# Minibinder design against an HflD homolog

The target is a high frequency lysogenization protein HflD homolog from Gammaproteobacteria, possibly a single domain of it.

Target sequence: MMNVADTTLALAGIFQAAELVRQVARKGMVEHIAFDSSIKSILKLEATSTEDVYGGLQGVKLGLQVLVAQLGNQDRTNDRELMRYILGIMFLERKFIKRQDMVNVVQQGVQQAQHLADSTHTTDPEVIALLANFYSQTISTFQHRIQVSGEQRHLENPANANKIRSLLLAGIRSAVLWRQKGGNRWQLLFSRKKIFQFAQQSLERIRDIERFG

Starting 71-residue binder: NKEEEFLDIIPKDEDEFNIYEVIDILFEMTEEELREILRELLKREEENDDDDDELDDAIIYVFFKAFIYLN

A model of the two together, with the target as the first chain:
């Protein structure tokens, strides 16, 4: 049986990136801890645990919240935008991993971004701009692109455009991780309850940490 | 309050099917239609052991929507 813990965290990473894109596009702002953790996940190409990819379980708290809300709530017709981002990310991941030339560009670019982040910080505007540029050089050249909707004033801001592209890259990174950990369509169909239960338990663990920390 | 797209993805309009049309079709489906498509895909998988990655890419959206909206 595939590792439900690892695949659920990677799914949470995808859901988190999509929600952060929505926040930038609609509100011009992001939840800082979630944003930092999503960008950090791009920079950690090699990690020994799935939680470590996100800097700890709390790094995907937002993604877990979105996942639990979606799986546990029957009235979700207003969440079409979020699902479009998630499905778009999963589609582009499949195309991206088949293009070794693009994978190589992003891998080398991530090393460059990691060095820059080490001398500044993970979400420094220069780090975000660099990641956005690698997204534009590779994934943005596909015929199919993720259409982001929101407030024009926020979408016109170059800094927000960079955040969105870097977050889409983070989503794709989480989709790669999801498949690496054994995620597939059969897990989605047959392990839904286990995924939902693990996500709920993870949120309870995070609440315990925050209450006693 | 006026929603606009700044990071629009410009589709290349040909006779080719694009991902946004697939997504829109999926979100127009009723639960009954989604269940019917899912049943047919499960039957197809039982008859043919292993689809290539191209088919998996095409149907994952159906499975994902079922994951979210069907219990």
């Amino acid at each position: 049986m595939m590792n439900v813990a690892d695949t659920t965290l990677a799914l949470a990473g995808i859901f988190q990136a999509a929600e952060l894109v929505r926040q930038v596009a609609r509100k011009g702002m992001v939840e800082h801890i979630a944003f930092d953790s999503s960008i950090k996940s791009i920079l950690k190409l090699e990690a020994t645990s799935t939680e470590d990819v996100y800097g700890g379980l709390q790094g995907v708290k937002l993604g877990l919240q979105v996942l639990v809300a979606q799986l546990g709530n029957q009235d979700r017709t207003n969440d079409r935008e979020l699902m479009r981002y998630i499905l778009g990310i999963m589609f582009l991941e499949r195309k991206f991993i088949k293009r070794q030339d693009m994978v190589n560009v992003v891998q080398q670019g991530v090393q460059q971004a990691q060095h820059l982040a080490d001398s500044t910080h993970t979400t420094d505007p220069e780090v975000i701009a660099l990641l956005a540029n690698f997204y534009s050089q590779t994934i943005s050249t596909f015929q199919h692109r993720i259409q982001v909707s929101g407030e024009q004033r926020h979408l016109e801001n170059p800094a927000n455009a960079n955040k969105i592209r870097s977050l889409l890259l983070a989503g794709i990174r989480s989709a790669v991780l999801w498949r690496q950990k054994g995620g597939n369509r059969w897990q989605l169909l047959f392990s839904r309850k286990k995924i939902f239960q693990f996500a709920q338990q993870s949120l309870e663990r995070i609440r315990d940490i925050e209450r006693f920390g | 309050n006026k929603e606009e797209e700044f990071l629009d993805i410009i589709p290349k309009d040909e006779d080719e099917f694009n991902i946004y049309e697939v997504i829109d079709i999926l979100f127009e489906m009723t639960e009954e239609e989604l269940r019917e498509i899912l049943r047919e895909l499960l039957k197809r998988e039982e008859e043919n052991d292993d689809d290539d990655d191209e088919l998996d890419d095409a149907i994952i959206y159906v499975f994902f929507k079922a994951f979210i909206y069907l219990n």

The site is largely helical. The target's F15, L67, L71, M83, I86, L87, M90, F91, L188, L189 and I195 offer hydrophobic surface, bordered by basic residues such as R80, R84, R94, K98, R185 and R192 and by a loop running from Q143 to Q147. The starting binder meets it mainly through helices 2 and 4, with helix 3 lying near the target's W186 and L189.

Every structure and binding effect described here is predicted by computation, and none has been measured. Each round mutates the incumbent, the best design so far, and is judged against it.

## Helix 1, the end of helix 4 and helix 2

Round 1, F6W/Y69I, ranks lower than the starting design. In the incumbent, F6 of helix 1 rests against the target's L155 and E156, while Y69 of helix 4 lies along the target's R76. The mutant cannot be placed on the target with confidence, so its contacts are unknown. Either the larger ring or the loss of the tyrosine could be responsible.

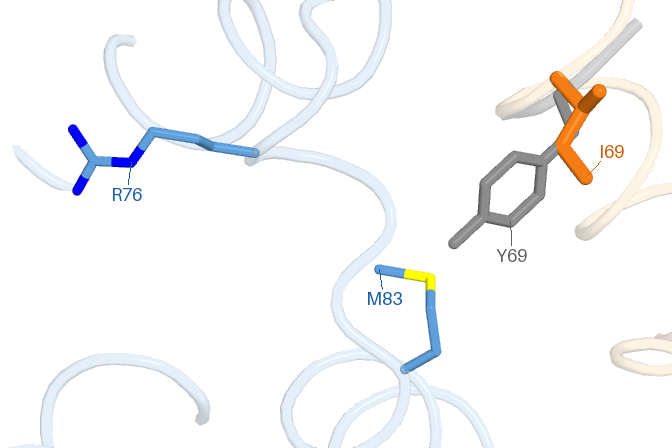
Close-up of Y69I with the target's R76 and M83, showing the old side chain in gray, the new one in orange and target residues in blue. Here and below, any dashes link polar atoms that lie close in one sampled model; the discussion ignores those that don't recur across predictions.

In round 2, F6M/F67M scores below the incumbent. F67 of helix 4 sits among the target's L67, L71, L188, R192 and I195, and its backbone hydrogen-bonds to R192. Two rigid rings become flexible chains, and again no reliable pose emerges. The two mutations cannot be separated.

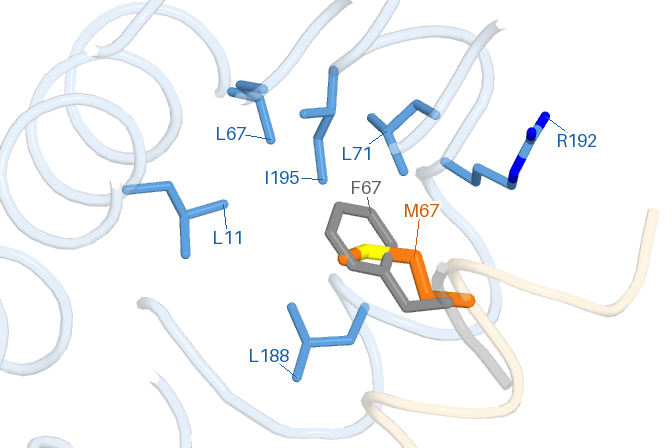
Close-up of F67M with the target's L11, L67, L71, L188, R192 and I195.

Round 3 tries F27S, which is predicted to destabilize the complex. The helix 2 phenylalanine covers the target's R80, M83 and L87. The mutant's placement is uncertain, but a small polar serine would plausibly leave that patch uncovered. The starting design remains the incumbent.

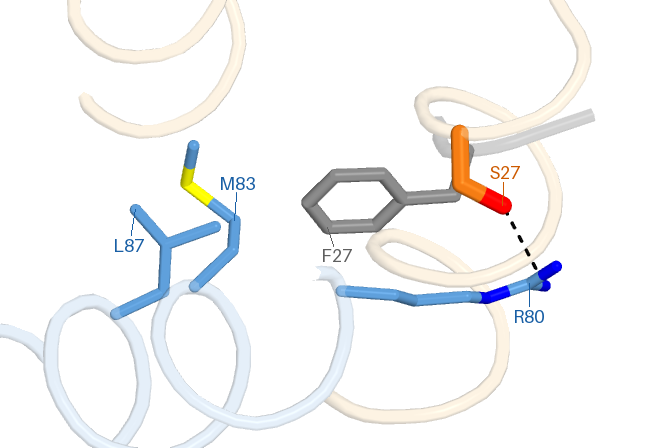
Close-up of F27S with the target's R80, M83 and L87.

## Helix 4 and the binder's loops

With D51Y/Y61F in round 4, the modelled interface improves. The loop residue D51 has no lasting contact, whereas Y51 hydrogen-bonds to the target's R185. On helix 4, F61 keeps the tyrosine's contacts with the target's L87 and F91, without a hydroxyl to accommodate on that nonpolar surface. The binder's L42 leaves the target's L189, and N71 loses its hydrogen bond to R192. Either mutation could explain the gain, and both are carried forward in the new incumbent.

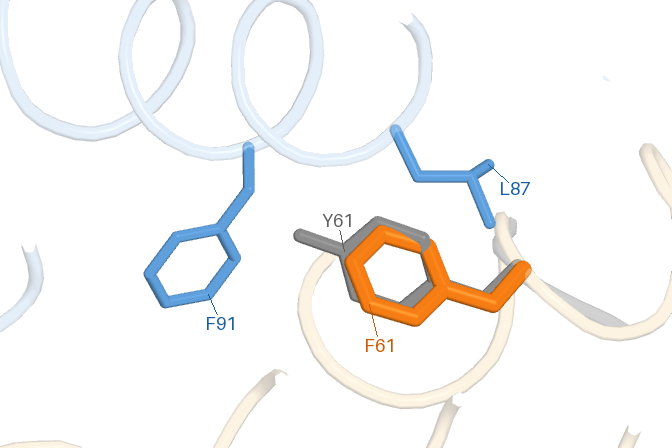
Close-up of Y61F with the target's L87 and F91.

Round 5, D15Q/D56S, ranks about level with the incumbent. D15, in a loop, only grazes the target's Q143, and Q15 finds no regular partner. Serine at helix 4 position 56 gives up the salt bridge to the target's R185, and the binder's I23 loses touch with R84. That bridge appears dispensable here, but the pair is not adopted.

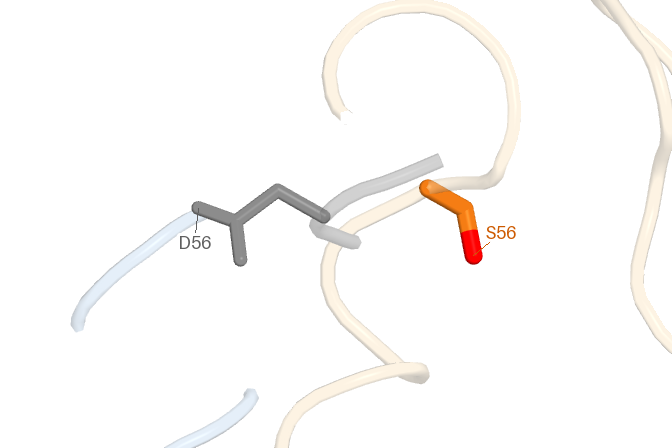
Close-up of D56S, with the old binder laid onto the new pose and no target residue near enough to draw.

In round 6, I68F makes the modelled interaction weaker. I68, late in helix 4, contacts the target's F15 and hydrogen-bonds to R192 through its backbone. F68 reaches Q70, L71 and M83 as well as F15, but the backbone bonds from both position 68 and L70 to R192 disappear. The ring may shift the binder's C-terminus, costing more than the extra packing returns.

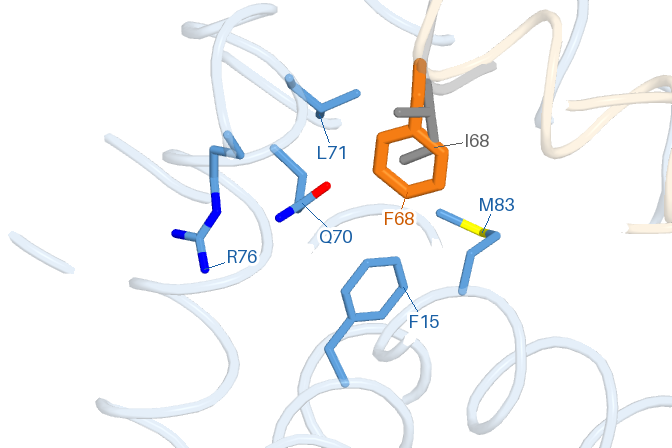
Close-up of I68F with the target's F15, Q70, L71, R76 and M83.

Round 7 brings F67I, and the modelled interface deteriorates. Isoleucine retains the target's L71 and R192, including the backbone bond, but no longer reaches L67, L188 or I195. Its neighbour I68 also loses F15 and its own bond to R192, and new contacts elsewhere do not compensate. This pocket seems to need the reach of a ring, which would also fit round 2.

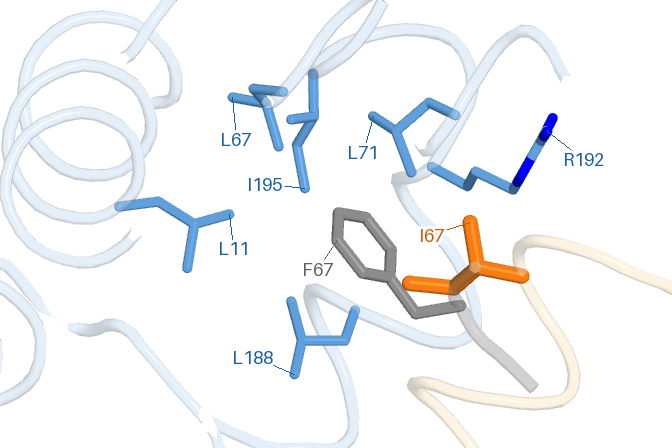
Close-up of F67I with the target's L11, L67, L71, L188, R192 and I195.

## The polar rim

E16R, in round 8, leaves the ranking essentially unchanged. Neither side chain holds a steady target contact from this loop, which probably explains why the charge reversal is tolerated. Elsewhere, the binder's F27 gains the target's N78, and Y20 loses a hydrogen bond to the backbone of R145. The incumbent stays.

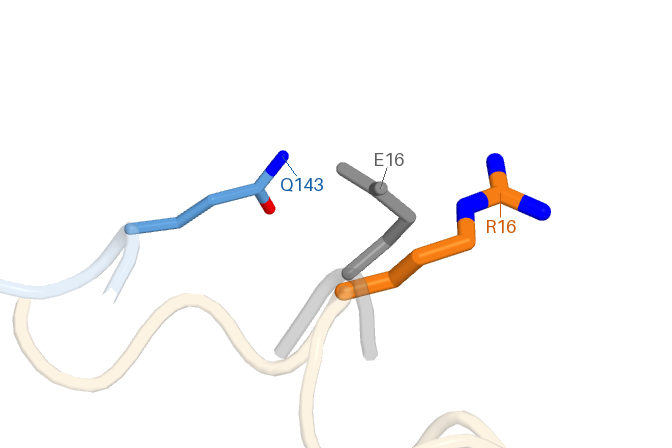
Close-up of E16R with the target's Q143.

Round 9, E45Y/Y69E, scores on a par with the incumbent. On helix 3, Y45 trades a salt bridge with the target's R185 for a hydrogen bond and leans against W186. E69 stays beside the target's R76 and adds a salt bridge to it. These exchanges may cancel or may each matter little, and neither is kept.

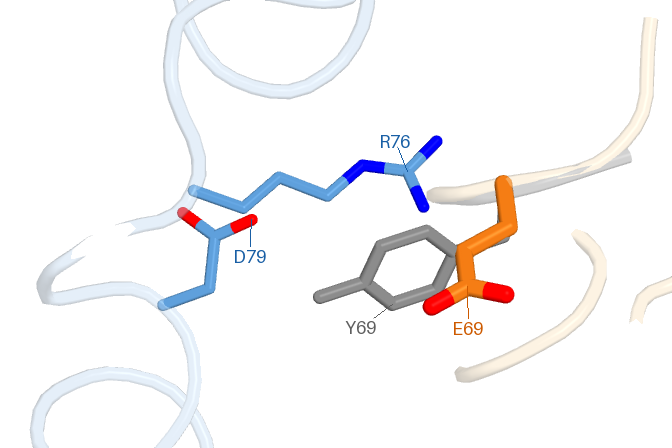
Close-up of Y69E with the target's R76 and D79.

In round 10, E14M/E45F has no clear effect on predicted binding. M14 reaches the target's F91 from a loop position that had no stable contact. F45 meets W186 but forfeits the salt bridge to R185. Added hydrophobic contact at the rim brings no net gain here, and the round 4 design remains the incumbent.

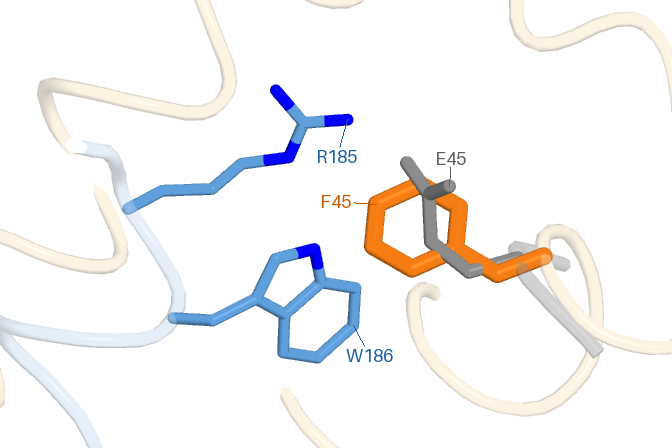
Close-up of E45F with the target's R185 and W186.

## The middle of helix 4 and the helix 2 patch

Round 11 tries F63S, which is predicted to stabilize the complex substantially. F63 lies against the target's R185, W186 and L189. S63 keeps R185 and L189, gives up W186 and meets L188. Other binder residues gain contacts: I23 with the target's R80, I60 with R94 and I68 with M83, although D24 loses its salt bridge to R84. A reasonable inference is that the ring props helix 4 away from the target and serine lets the binder settle. F63S joins D51Y/Y61F in the incumbent.

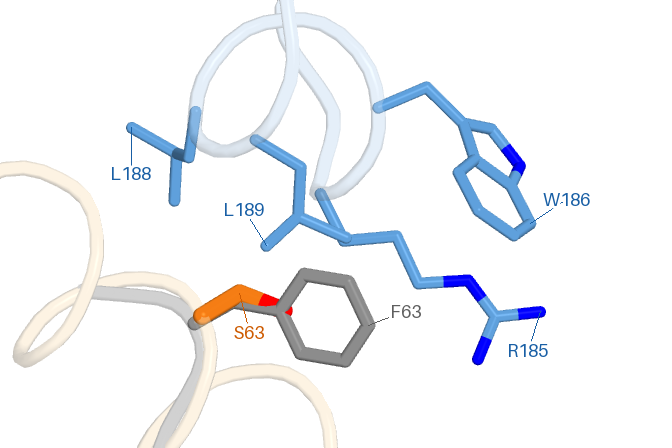
Close-up of F63S with the target's R185, W186, L188 and L189.

Round 12, I60F, ranks lower. I60 on helix 4 touches the target's R94, and the ring adds M90, W178 and L188. However, the binder's I23 parts from R80, D57 stops lying against R94, and S63 parts from R185. Although E14 and D24 gain salt bridges, the extra bulk seems to disturb the seating of both helices.

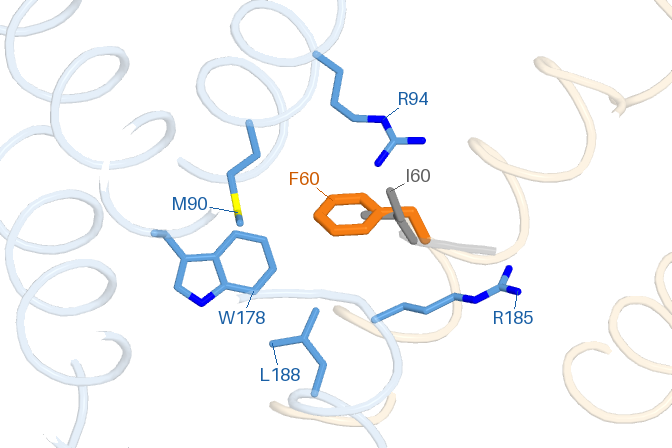
Close-up of I60F with the target's M90, R94, W178, R185 and L188.

With F27L in round 13, the modelled interaction gets much weaker. Leucine touches the same target residues as phenylalanine, R80 and M83, so local contacts do not explain the size of the drop. Further away, the binder's F17, I23 and L42 lose F91, R80 and W186 respectively, while its 14–17 loop gains polar contacts. Taken with F27S, this suggests that the broad ring matters beyond hydrophobicity alone.

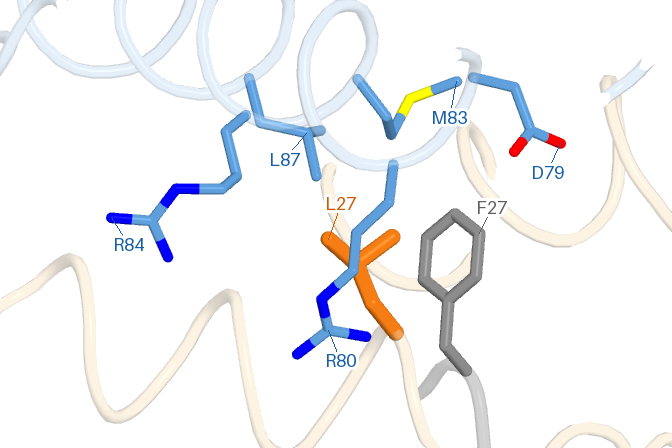
Close-up of F27L with the target's D79, R80, M83, R84 and L87.

In round 14, S63Q scores far below the incumbent. Glutamine keeps only the target's R185, losing L188 and L189. The binder's L38 and L42 on helix 3 also come away from L189 and W186, and I23 from R80. Since both phenylalanine and glutamine fare much worse than serine, small size is a likelier explanation for round 11 than polarity.

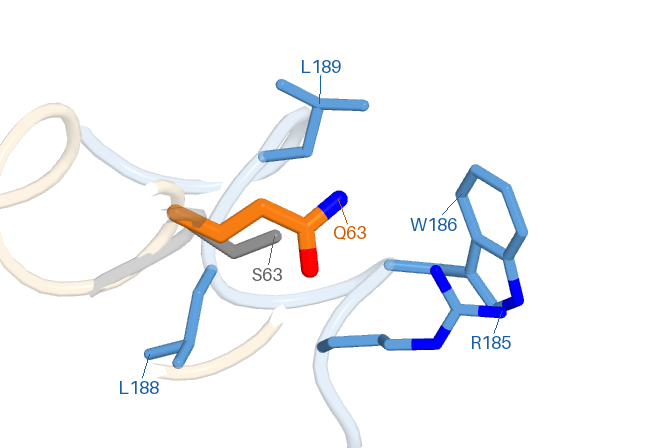
Close-up of S63Q with the target's R185, W186, L188 and L189.

Round 15 makes the reversion F61Y, and the modelled interface deteriorates sharply. Tyrosine keeps the target's F91 but loses L87, while the binder's I23 and I60 lose R80 and R94. Regained polar bonds from D24 and N71 do not make up for it. The hydroxyl appears to suit this nonpolar patch poorly. This isolates position 61 in the S63 background and suggests that Y61F contributed in round 4, while the share of D51Y remains unknown.

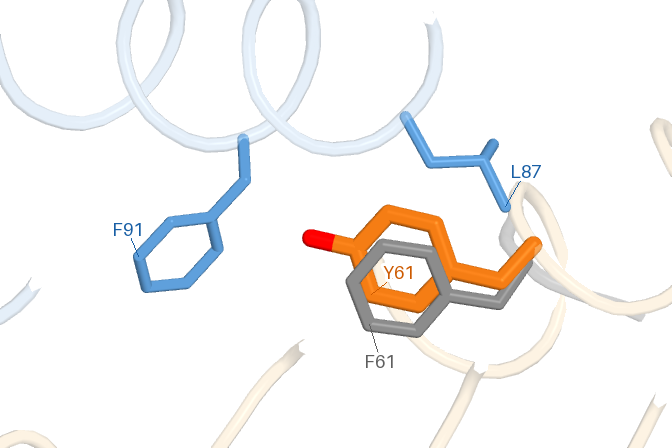
Close-up of F61Y with the target's L87 and F91.

## The edge near K95 and K98

Round 16, E16A/D53Y, is predicted to destabilize the complex. In this incumbent E16 lies against the target's K95 and Q143, contacts that alanine does not keep. Y53 on helix 4 still touches K98 but cannot replace the aspartate's salt bridge. E14 and D24 gain bridges, and I23 again loses R80. Removing two acids from a basic edge may be the cost, though neither mutation is isolated.

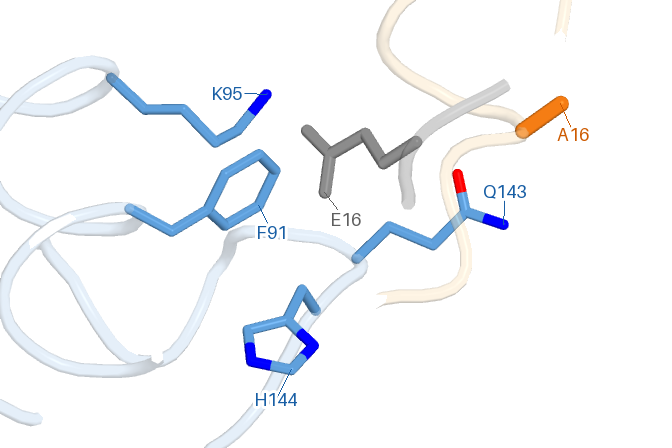
Close-up of E16A with the target's F91, K95, Q143 and H144.

## What the target wants from a binder

The best design comes from round 11 and carries D51Y/Y61F/F63S. It ranks far above the start, and its interface is predicted with confidence.

Final binder sequence: NKEEEFLDIIPKDEDEFNIYEVIDILFEMTEEELREILRELLKREEENDDYDDELDDAIIFVSFKAFIYLN

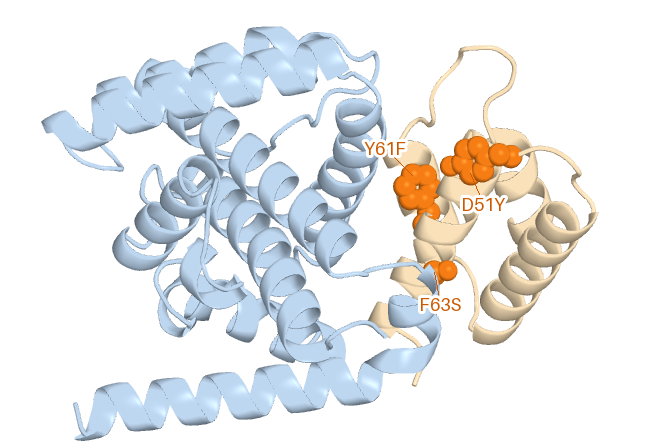
The whole final complex, with the target in pale blue, the binder in pale orange and side chains that differ from the start as orange spheres.

The predictions favor phenylalanine at three binder positions: 27 over the target's R80 and M83, 61 against L87 and F91, and 67 in the pocket formed by L67, L71, L188, R192 and I195. The binder's F64 sits centrally against F15, M83, I86, L87, M90 and L188, with I19, Y20 and I23 extending the interface along helix 2, though none of these is varied.

Between the rings, the predictions favor restraint: a small side chain such as serine at binder position 63, and isoleucine over phenylalanine at 60 and 68. The backbone of binder residues 67, 68 and 70 should stay within hydrogen-bonding reach of the target's R192. Acidic residues complement the basic rim, but mutations at 14, 15, 45, 56 and 69 make little net difference in the rounds that rank level, and the E16/D53 pair is best retained.

The changes to avoid are a hydroxyl on the ring at 61, bulk at 60, 63 or 68, and the loss of the ring at 27 or 67. In these models, extra contacts from one side chain are a poor trade when its neighbours lose theirs.